Designing a minibinder against a gammaproteobacterial adhesin

The starting design is a helical minibinder of 88 residues that rests its fourth helix across the strands of an adhesin from Gammaproteobacteria, with two binder loops adding contacts alongside. Everything said here about structures and binding comes from computed predictions, and none of it is measured.

Target sequence: MITITPQAADQIRRSAEQSDAKGLALRIAARRLDDGSIDYGMGFDDQRRDDDTRITSDGVEVVISGASKDLLTGATLDYVELNPGEFHFIFINPNDPQHKPPLPA

Starting binder sequence: SRKRRALRRAAELLRRAAANEGFMTEEEQEEALEIAAEFAREFGEEYLPFYRKLLSLRERIRRGENALAEFNFNFVLLYLQVRRKYRQ

A model of the two together, with the target as the first chain:
Amino acid sequence: MITITPQAADQIRRSAEQSDAKGLALRIAARRLDDGSIDYGMGFDDQRRDDDTRITSDGVEVVISGASKDLLTGATLDYVELNPGEFHFIFINPNDPQHKPPLPA
Amino acid sequence: SRKRRALRRAAELLRRAAANEGFMTEEEQEEALEIAAEFAREFGEEYLPFYRKLLSLRERIRRGENALAEFNFNFVLLYLQVRRKYRQ
């Protein structure tokens, strides 16, 4: 299943504390686009769905729908400094034939 | 009130986006930016950094970058922070 790095988990927890999101799970979703690449969804969510898989990675509770499960298996969510002072969440996914880093602002 | 209406608009947008696992459409991204700007006007300038972040992410999405997850994540956080302020 997907792994959340300690760096990403720390940022997710900080964001939850700064917002009214304590106790909410992080929903992570994936879909395959027409060009074969993978697009992602992410956000705090209090909804439950019948086909949800619930996991915990580095102390972060993650919810994944059945449709996303295969696409996210073996992926890693990381939080990295892509440019000085510029941090981003990135998905490192062996199921994605294309991995494009964010362009500089 | 304008504050309550802005929060309802955000909640309805997020309900639709959540039904699609946080994959906001282009129209929903534009609506989210409008709401973020409205939050800064109605609840205070402390929310302008969220608006600027969302705007930057929207431009990256338009360039084909994988930034939609961050866009939804940040808008959810903004909504939750503003909702908490309104409830205080």

In that fourth helix, A69 and F73 form backbone-to-backbone hydrogen bonds with target Y40 and M42, respectively. Farther along, binder L77, L80, Q81 and R84 follow the target's helix and loop from S15 to A21. From a binder loop, F23 lies against the target strands carrying A29 to R31 and D39 to G41.

Each trial makes one or more replacements in the parent, meaning the best binder so far, and is compared with it.

Q: Trial 1 combines F to L at position 73 with L to I at position 80. Binder F73 sits among target S15, L26, M42, F44 and F89, while L80 touches target S19 and A21. What happens?

A: Computed binding goes down sharply, and the starting design remains the parent. The variant cannot be placed reliably on the target, so its contacts are unknown. Leucine may underfill the largely hydrophobic site, but the branched isoleucine could also disturb the helix.

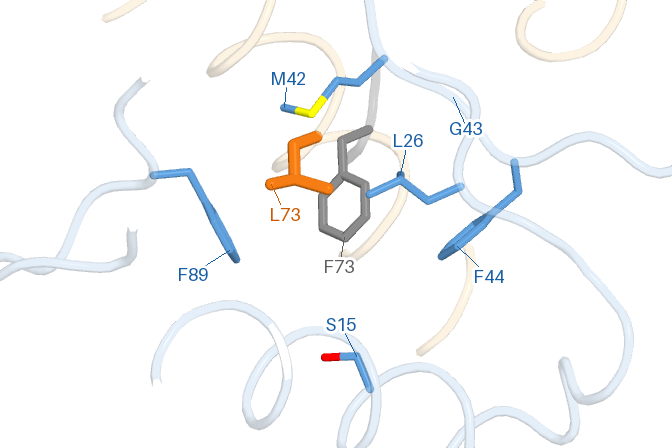
F to L at position 73, with the old side chain gray, the new one orange, and target residues including L26, M42, F44 and F89 blue. Dashes in these pictures mark polar contacts in a single prediction; the discussion ignores those that don't recur across predictions.

Q: Trial 2 makes I to R at position 61, in the third helix, where isoleucine has no lasting contact with the target. How does it fare?

A: Computed binding goes up, and this design becomes the parent. Binder R61 forms a salt bridge with target D39, though it also lies near the positive target R31. A long, charged side chain probably suits these polar surroundings better than isoleucine, whether or not the bridge itself matters.

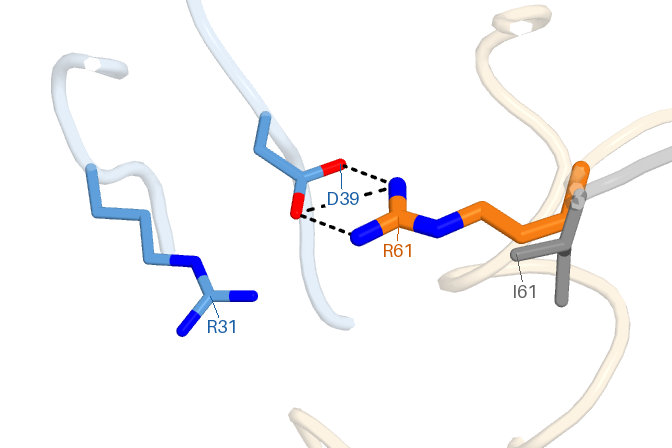
I to R at position 61, beside target R31 and D39.

Q: Trial 3 pairs N to L at position 72 with L to H at position 80. Binder N72 hydrogen-bonds to the backbone of target M42, and L80 rests against target S19 and A21. What follows?

A: Computed binding goes down a long way, so neither is kept. Binder L72 only grazes target M42, while H80 touches target S19 and bonds to its backbone. Binder A69 loses its backbone bond to target Y40, and L77 leaves target S19 and F44. The helix may be seated less well, through either replacement or both.

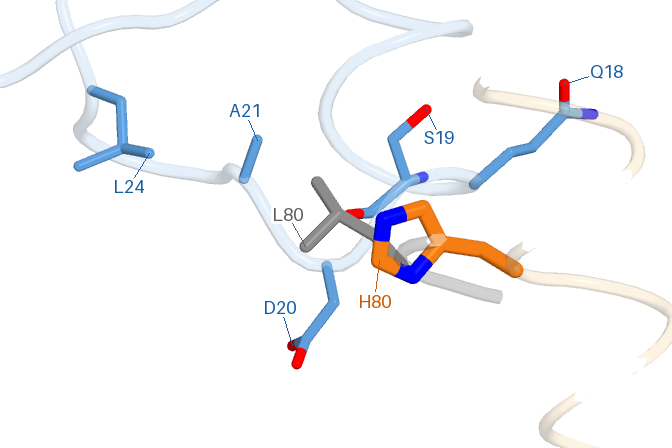
L to H at position 80, with target S19, D20 and A21.

Q: Trial 4 makes R to K at position 84, late in the fourth helix. The arginine bonds to the backbone of target Q18 and touches target D20. What does lysine do?

A: Computed binding holds about level, and the parent stays. Lysine keeps the contact with target D20 without the hydrogen bond, suggesting that this bond contributes little.

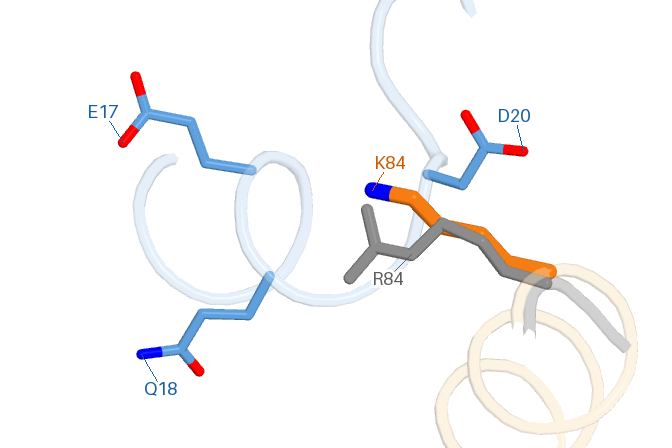
R to K at position 84, near target E17, Q18 and D20.

Q: Trial 5 makes E to A at position 21. This loop glutamate touches target A29, forms a salt bridge with target R49 and hydrogen-bonds to target S65. What is the effect?

A: Computed binding goes down, and glutamate is retained. Alanine merely brushes target A29, and binder R63 loses contact with target L103. The likely cost is removing an acidic group that can engage the nearby polar side chains.

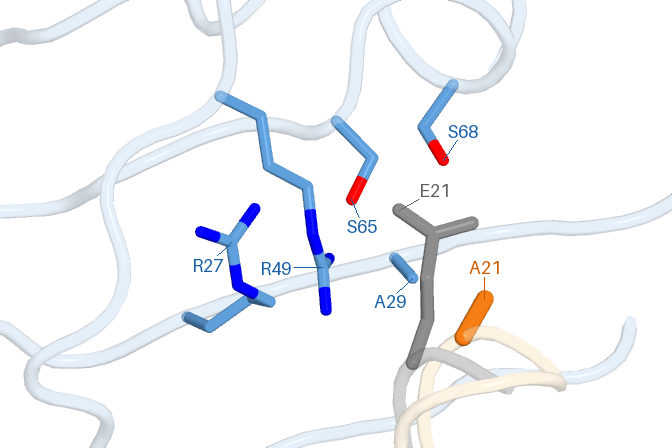
E to A at position 21, with target A29, R49 and S65.

Q: Trial 6 makes V to Q at position 76, in the fourth helix, where valine scarcely reaches target F44. How does the design respond?

A: Computed binding goes up, giving a new parent. Glutamine lies against target G43 and F44 and hydrogen-bonds to the latter's backbone. Its length and amide tip plausibly let it satisfy an exposed strand edge. Binder E70 and R84 also gain bonds to the target backbone, although binder E21 loses its salt bridge.

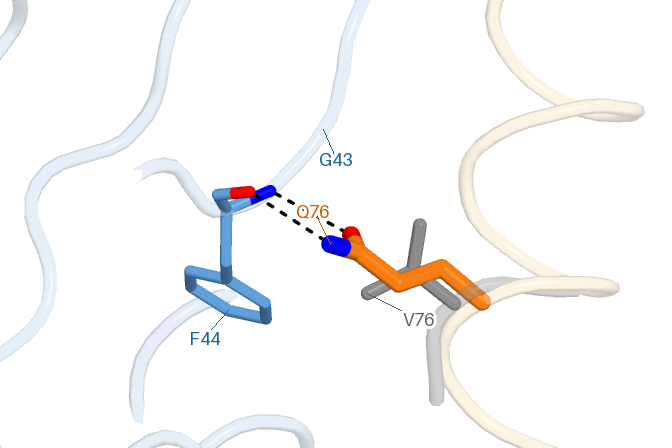
V to Q at position 76, beside target G43 and F44.

Q: Trial 7 combines R to K at position 60 with E to S at position 65. Binder R60, in the third helix, touches and hydrogen-bonds to target H88, while loop residue E65 touches target P102. What results?

A: With this pair, computed binding goes down, and both are dropped. The lysine pairs with target E86 instead, and the serine makes no stable contact. Binder R61 also loses its bridge to target D39. The new pairing apparently fails to offset the losses, but neither replacement can be singled out.

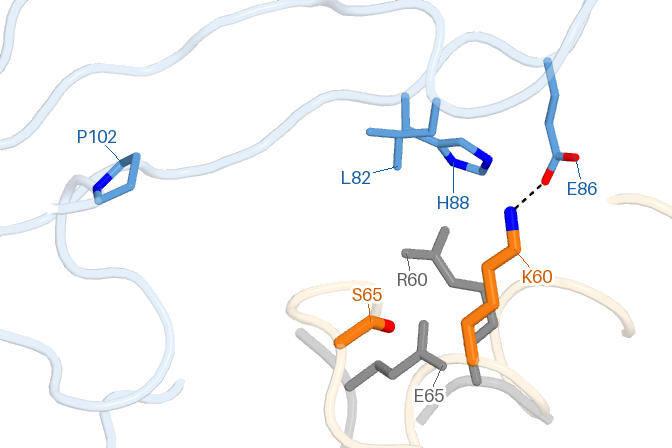
R to K at position 60 and E to S at position 65, with target E86, H88 and P102.

Q: Trial 8 makes R to K at position 84 in the present parent. Here the arginine bonds to the backbones of target E17, Q18 and S19 and touches target S19 and D20. What happens in this setting?

A: Computed binding is essentially unchanged, and the parent stands. Lysine preserves the packing and the bond to target E17, so arginine's additional bonds appear dispensable.

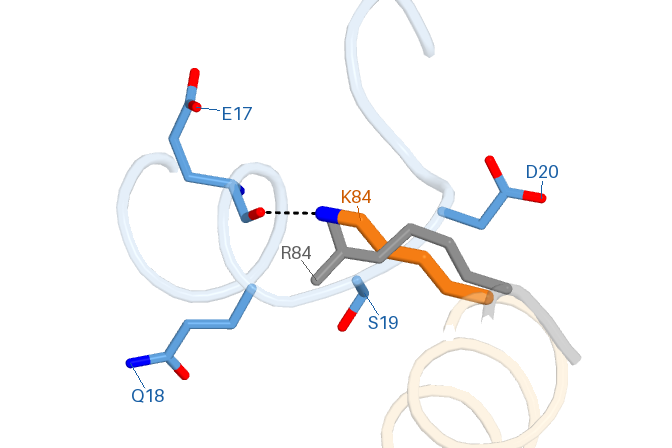
R to K at position 84, alongside target E17 through D20.

Q: Trial 9 pairs Q to Y at position 76 with R to H at position 84. The glutamine touches target G43 and bonds to the backbone of target F44, while the arginine engages target E17 through D20. How does the pair fare?

A: Computed binding goes down steeply, and neither is carried forward. Tyrosine touches target F44 without the hydrogen bond, and histidine hardly reaches target D20. Binder N72 also loses its bond to target M42. Weaker polar anchoring along the helix is a plausible cause, with each replacement's share unknown.

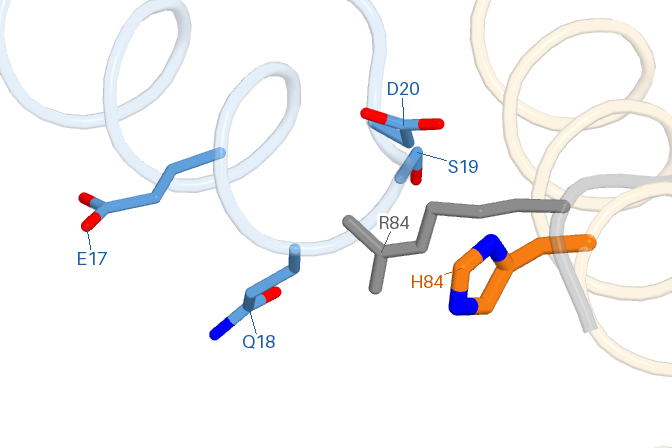
R to H at position 84, near target E17 through D20.

Q: Trial 10 makes N to V at position 66, a loop residue resting on target Y40. What is the outcome?

A: Computed binding goes down, so asparagine stays. Valine only skims target H88, while binder A67 takes over the contact with target Y40. Binder R60 and N72 lose their hydrogen bonds to the target. A branched, nonpolar side chain may rearrange this loop unfavorably.

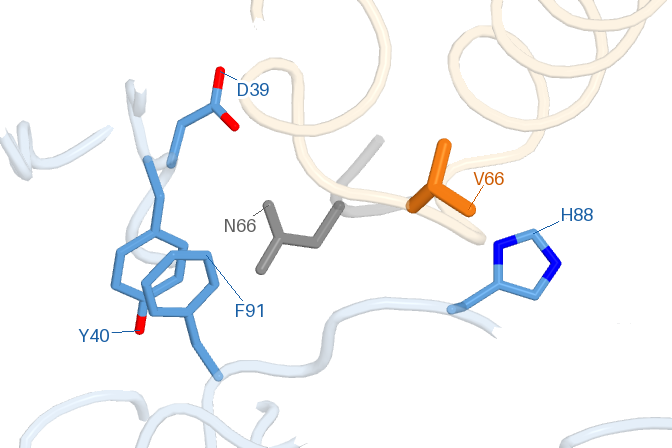
N to V at position 66, with target D39, Y40 and H88.

Q: Trial 11 makes R to M at position 87, near the binder's end, where arginine forms a salt bridge with target D20. What follows?

A: Computed binding hardly moves, and the parent is kept. Methionine has no persistent target contact, while binder E65 and Q81 gain hydrogen bonds. The peripheral bridge may be worth little, or those gains may offset it.

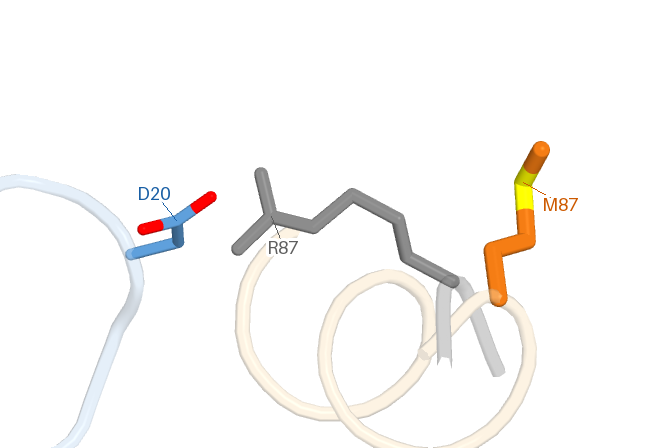
R to M at position 87, with target D20.

Q: Trial 12 combines N to Y at position 72 with R to K at position 84. The asparagine bonds to the backbone of target M42, and the arginine contacts target E17 through D20. What do they do together?

A: Computed binding goes up, and both enter the parent. Binder Y72 gives up the hydrogen bond and lies against target M42 and G43, while K84 keeps the packing and the bond to target E17. Because lysine alone makes little difference in trial 8, tyrosine is the likelier source of the gain. Its broad ring may cover the surface that the target's glycine leaves open.

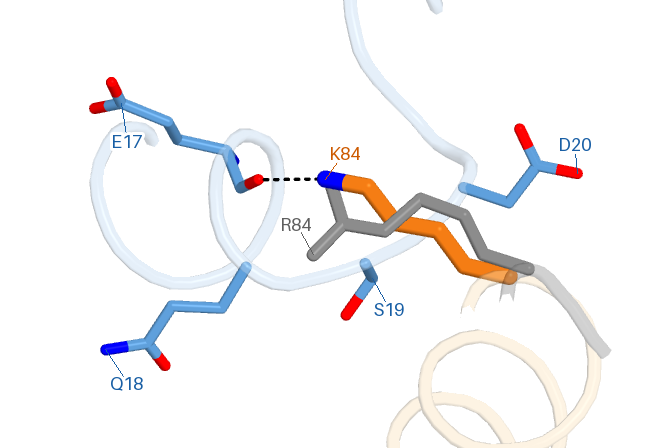
R to K at position 84, beside target E17, S19 and D20.

Q: Trial 13 pairs E to D at position 70 with L to F at position 80, both in the fourth helix. The glutamate touches and hydrogen-bonds to target H88 and F89, and the leucine touches target S19 and D20. What results?

A: Here computed binding goes down, and the pair is discarded. Aspartate still touches target F89 but loses the hydrogen bonds, while phenylalanine reaches target S19, A21 and L24. The shorter acid may lack the necessary reach, though the bulky ring could also contribute.

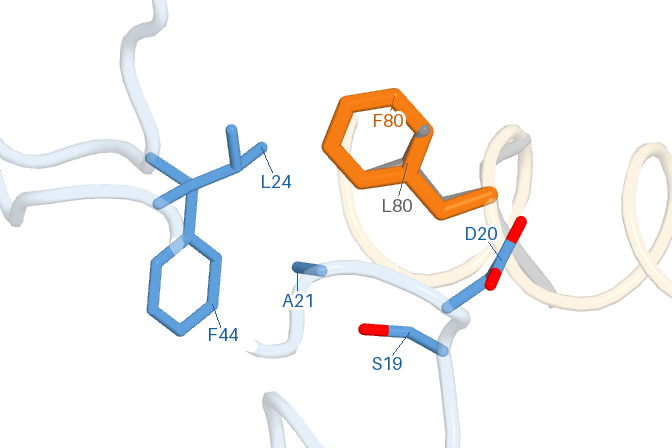
L to F at position 80, with target S19, A21 and L24.

Q: Trial 14 makes Q to Y at position 76 alone. Glutamine lies on target G43 and F44 and bonds to the latter's backbone. How does tyrosine compare?

A: Computed binding goes down, and glutamine remains. The ring touches target F44 but loses the backbone bond and the contact with target G43. Since both valine and tyrosine do less well here, the site seems to favor a well-placed amide over hydrophobic bulk.

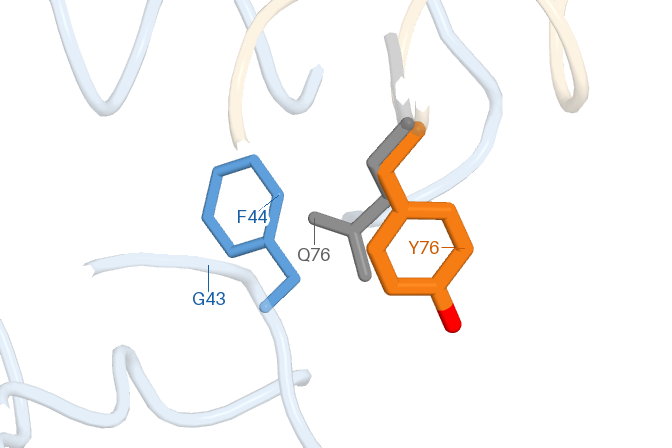
Q to Y at position 76, beside target G43 and F44.

Q: Trial 15 combines N to S at position 66 with L to I at position 77. The asparagine touches target Y40, and the leucine touches target S15 and F44. What is the effect?

A: Computed binding stays about the same, and neither is adopted. Serine only brushes target Y40, while isoleucine preserves leucine's contacts. Both similar side chains seem tolerated, although opposing effects could cancel.

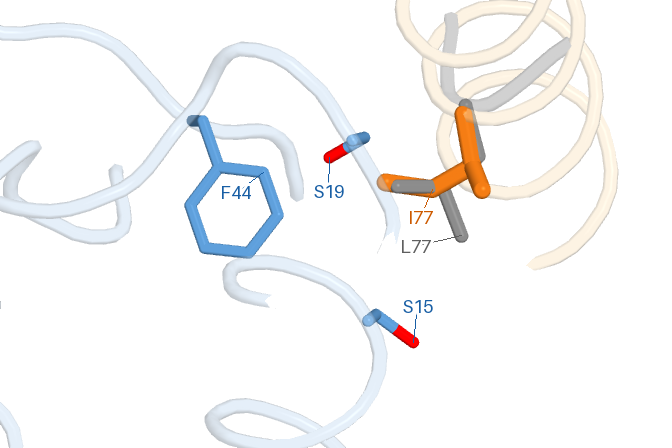
L to I at position 77, near target S15, S19 and F44.

Q: Trial 16 makes E to D at position 21, where glutamate now touches target A29 and bonds to target S65. What does the shorter acid do?

A: It leaves computed binding about level, and the parent stays. Aspartate still touches target A29 and trades the hydrogen bond for a salt bridge with target R49. Alongside the alanine result, this suggests that an acidic group matters more than its exact reach.

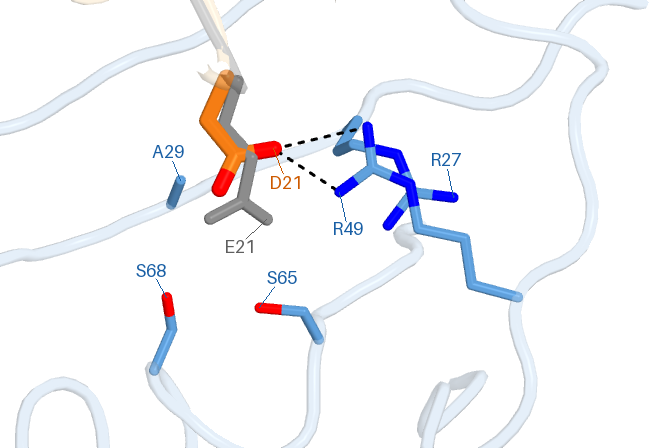
E to D at position 21, with target A29, R49 and S65.

Q: Trial 17 makes F to R at position 23, whose ring covers target A29 to R31 and D39 to G41. How does the design fare?

A: Computed binding goes down, so phenylalanine is retained. Arginine touches only target R31 and Y40, and binder A69 loses its backbone bond to target Y40. Lost ring packing and repulsion from the positive target R31 are the likely causes.

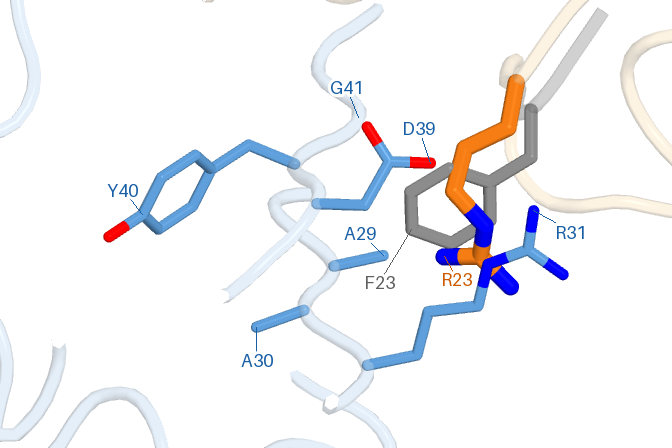
F to R at position 23, with target A29 to R31 and D39 to G41.

Q: Trial 18 makes R to K at position 61, where arginine pairs with target D39 close to target R31. What happens?

A: There is little change in computed binding, and arginine stays. Lysine makes no regular target contact, losing both the attraction and the nearby like charge. These may cancel, but direct contacts do not explain why lysine matches arginine when isoleucine does not.

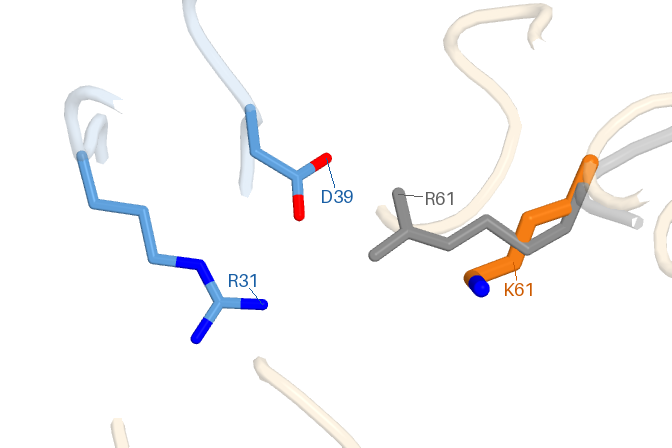
R to K at position 61, near target R31 and D39.

Q: Trial 19 makes K to T at position 84. Lysine bonds to the backbone of target E17 and touches target S19 and D20. What follows?

A: Computed binding holds roughly steady, leaving the parent in place. Threonine touches only target D20, and binder R83 and R87 lose their salt bridges to that residue. These contacts probably add little, perhaps because water competes for them.

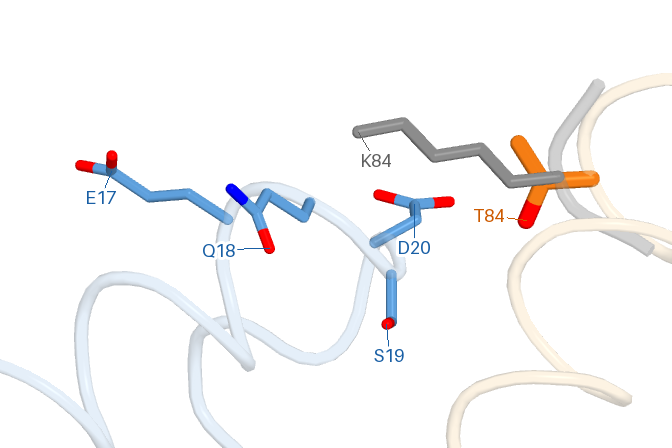
K to T at position 84, alongside target E17 through D20.

The best design overall comes from trial 12, and its computed binding is far above that of the start. It carries I to R at position 61, N to Y at position 72, V to Q at position 76 and R to K at position 84.

Final binder sequence: SRKRRALRRAAELLRRAAANEGFMTEEEQEEALEIAAEFAREFGEEYLPFYRKLLSLRERRRRGENALAEFYFNFQLLYLQVRKKYRQ

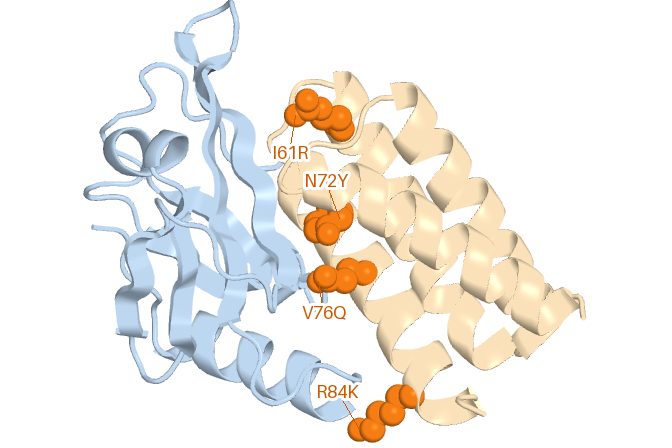
The whole final complex, with the target pale blue, the binder pale orange and the side chains that differ from the start as orange spheres.

Against this target, the predictions favor a helix seated closely along the target strand from Y40 to F44, held by backbone bonds and close packing. That helix carries a small A69, an aromatic ring at position 72 over target M42 and G43, and glutamine at position 76 to reach the backbone of target F44. Binder F73 in its hydrophobic site, E70 beside target H88 and F89, and L80 are worth keeping, although their evidence comes only from paired replacements.

Around the helix, the predictions favor binder F23 against the strands, either acid at position 21, arginine or lysine at position 61, and probably a small polar residue at position 66. Position 77 appears to accept leucine or isoleucine, position 84 accepts arginine, lysine or threonine, and position 87 can do without its charge. They argue against alanine at 21, arginine at 23, valine at 66, tyrosine at 76, and lysine at 60 together with serine at 65.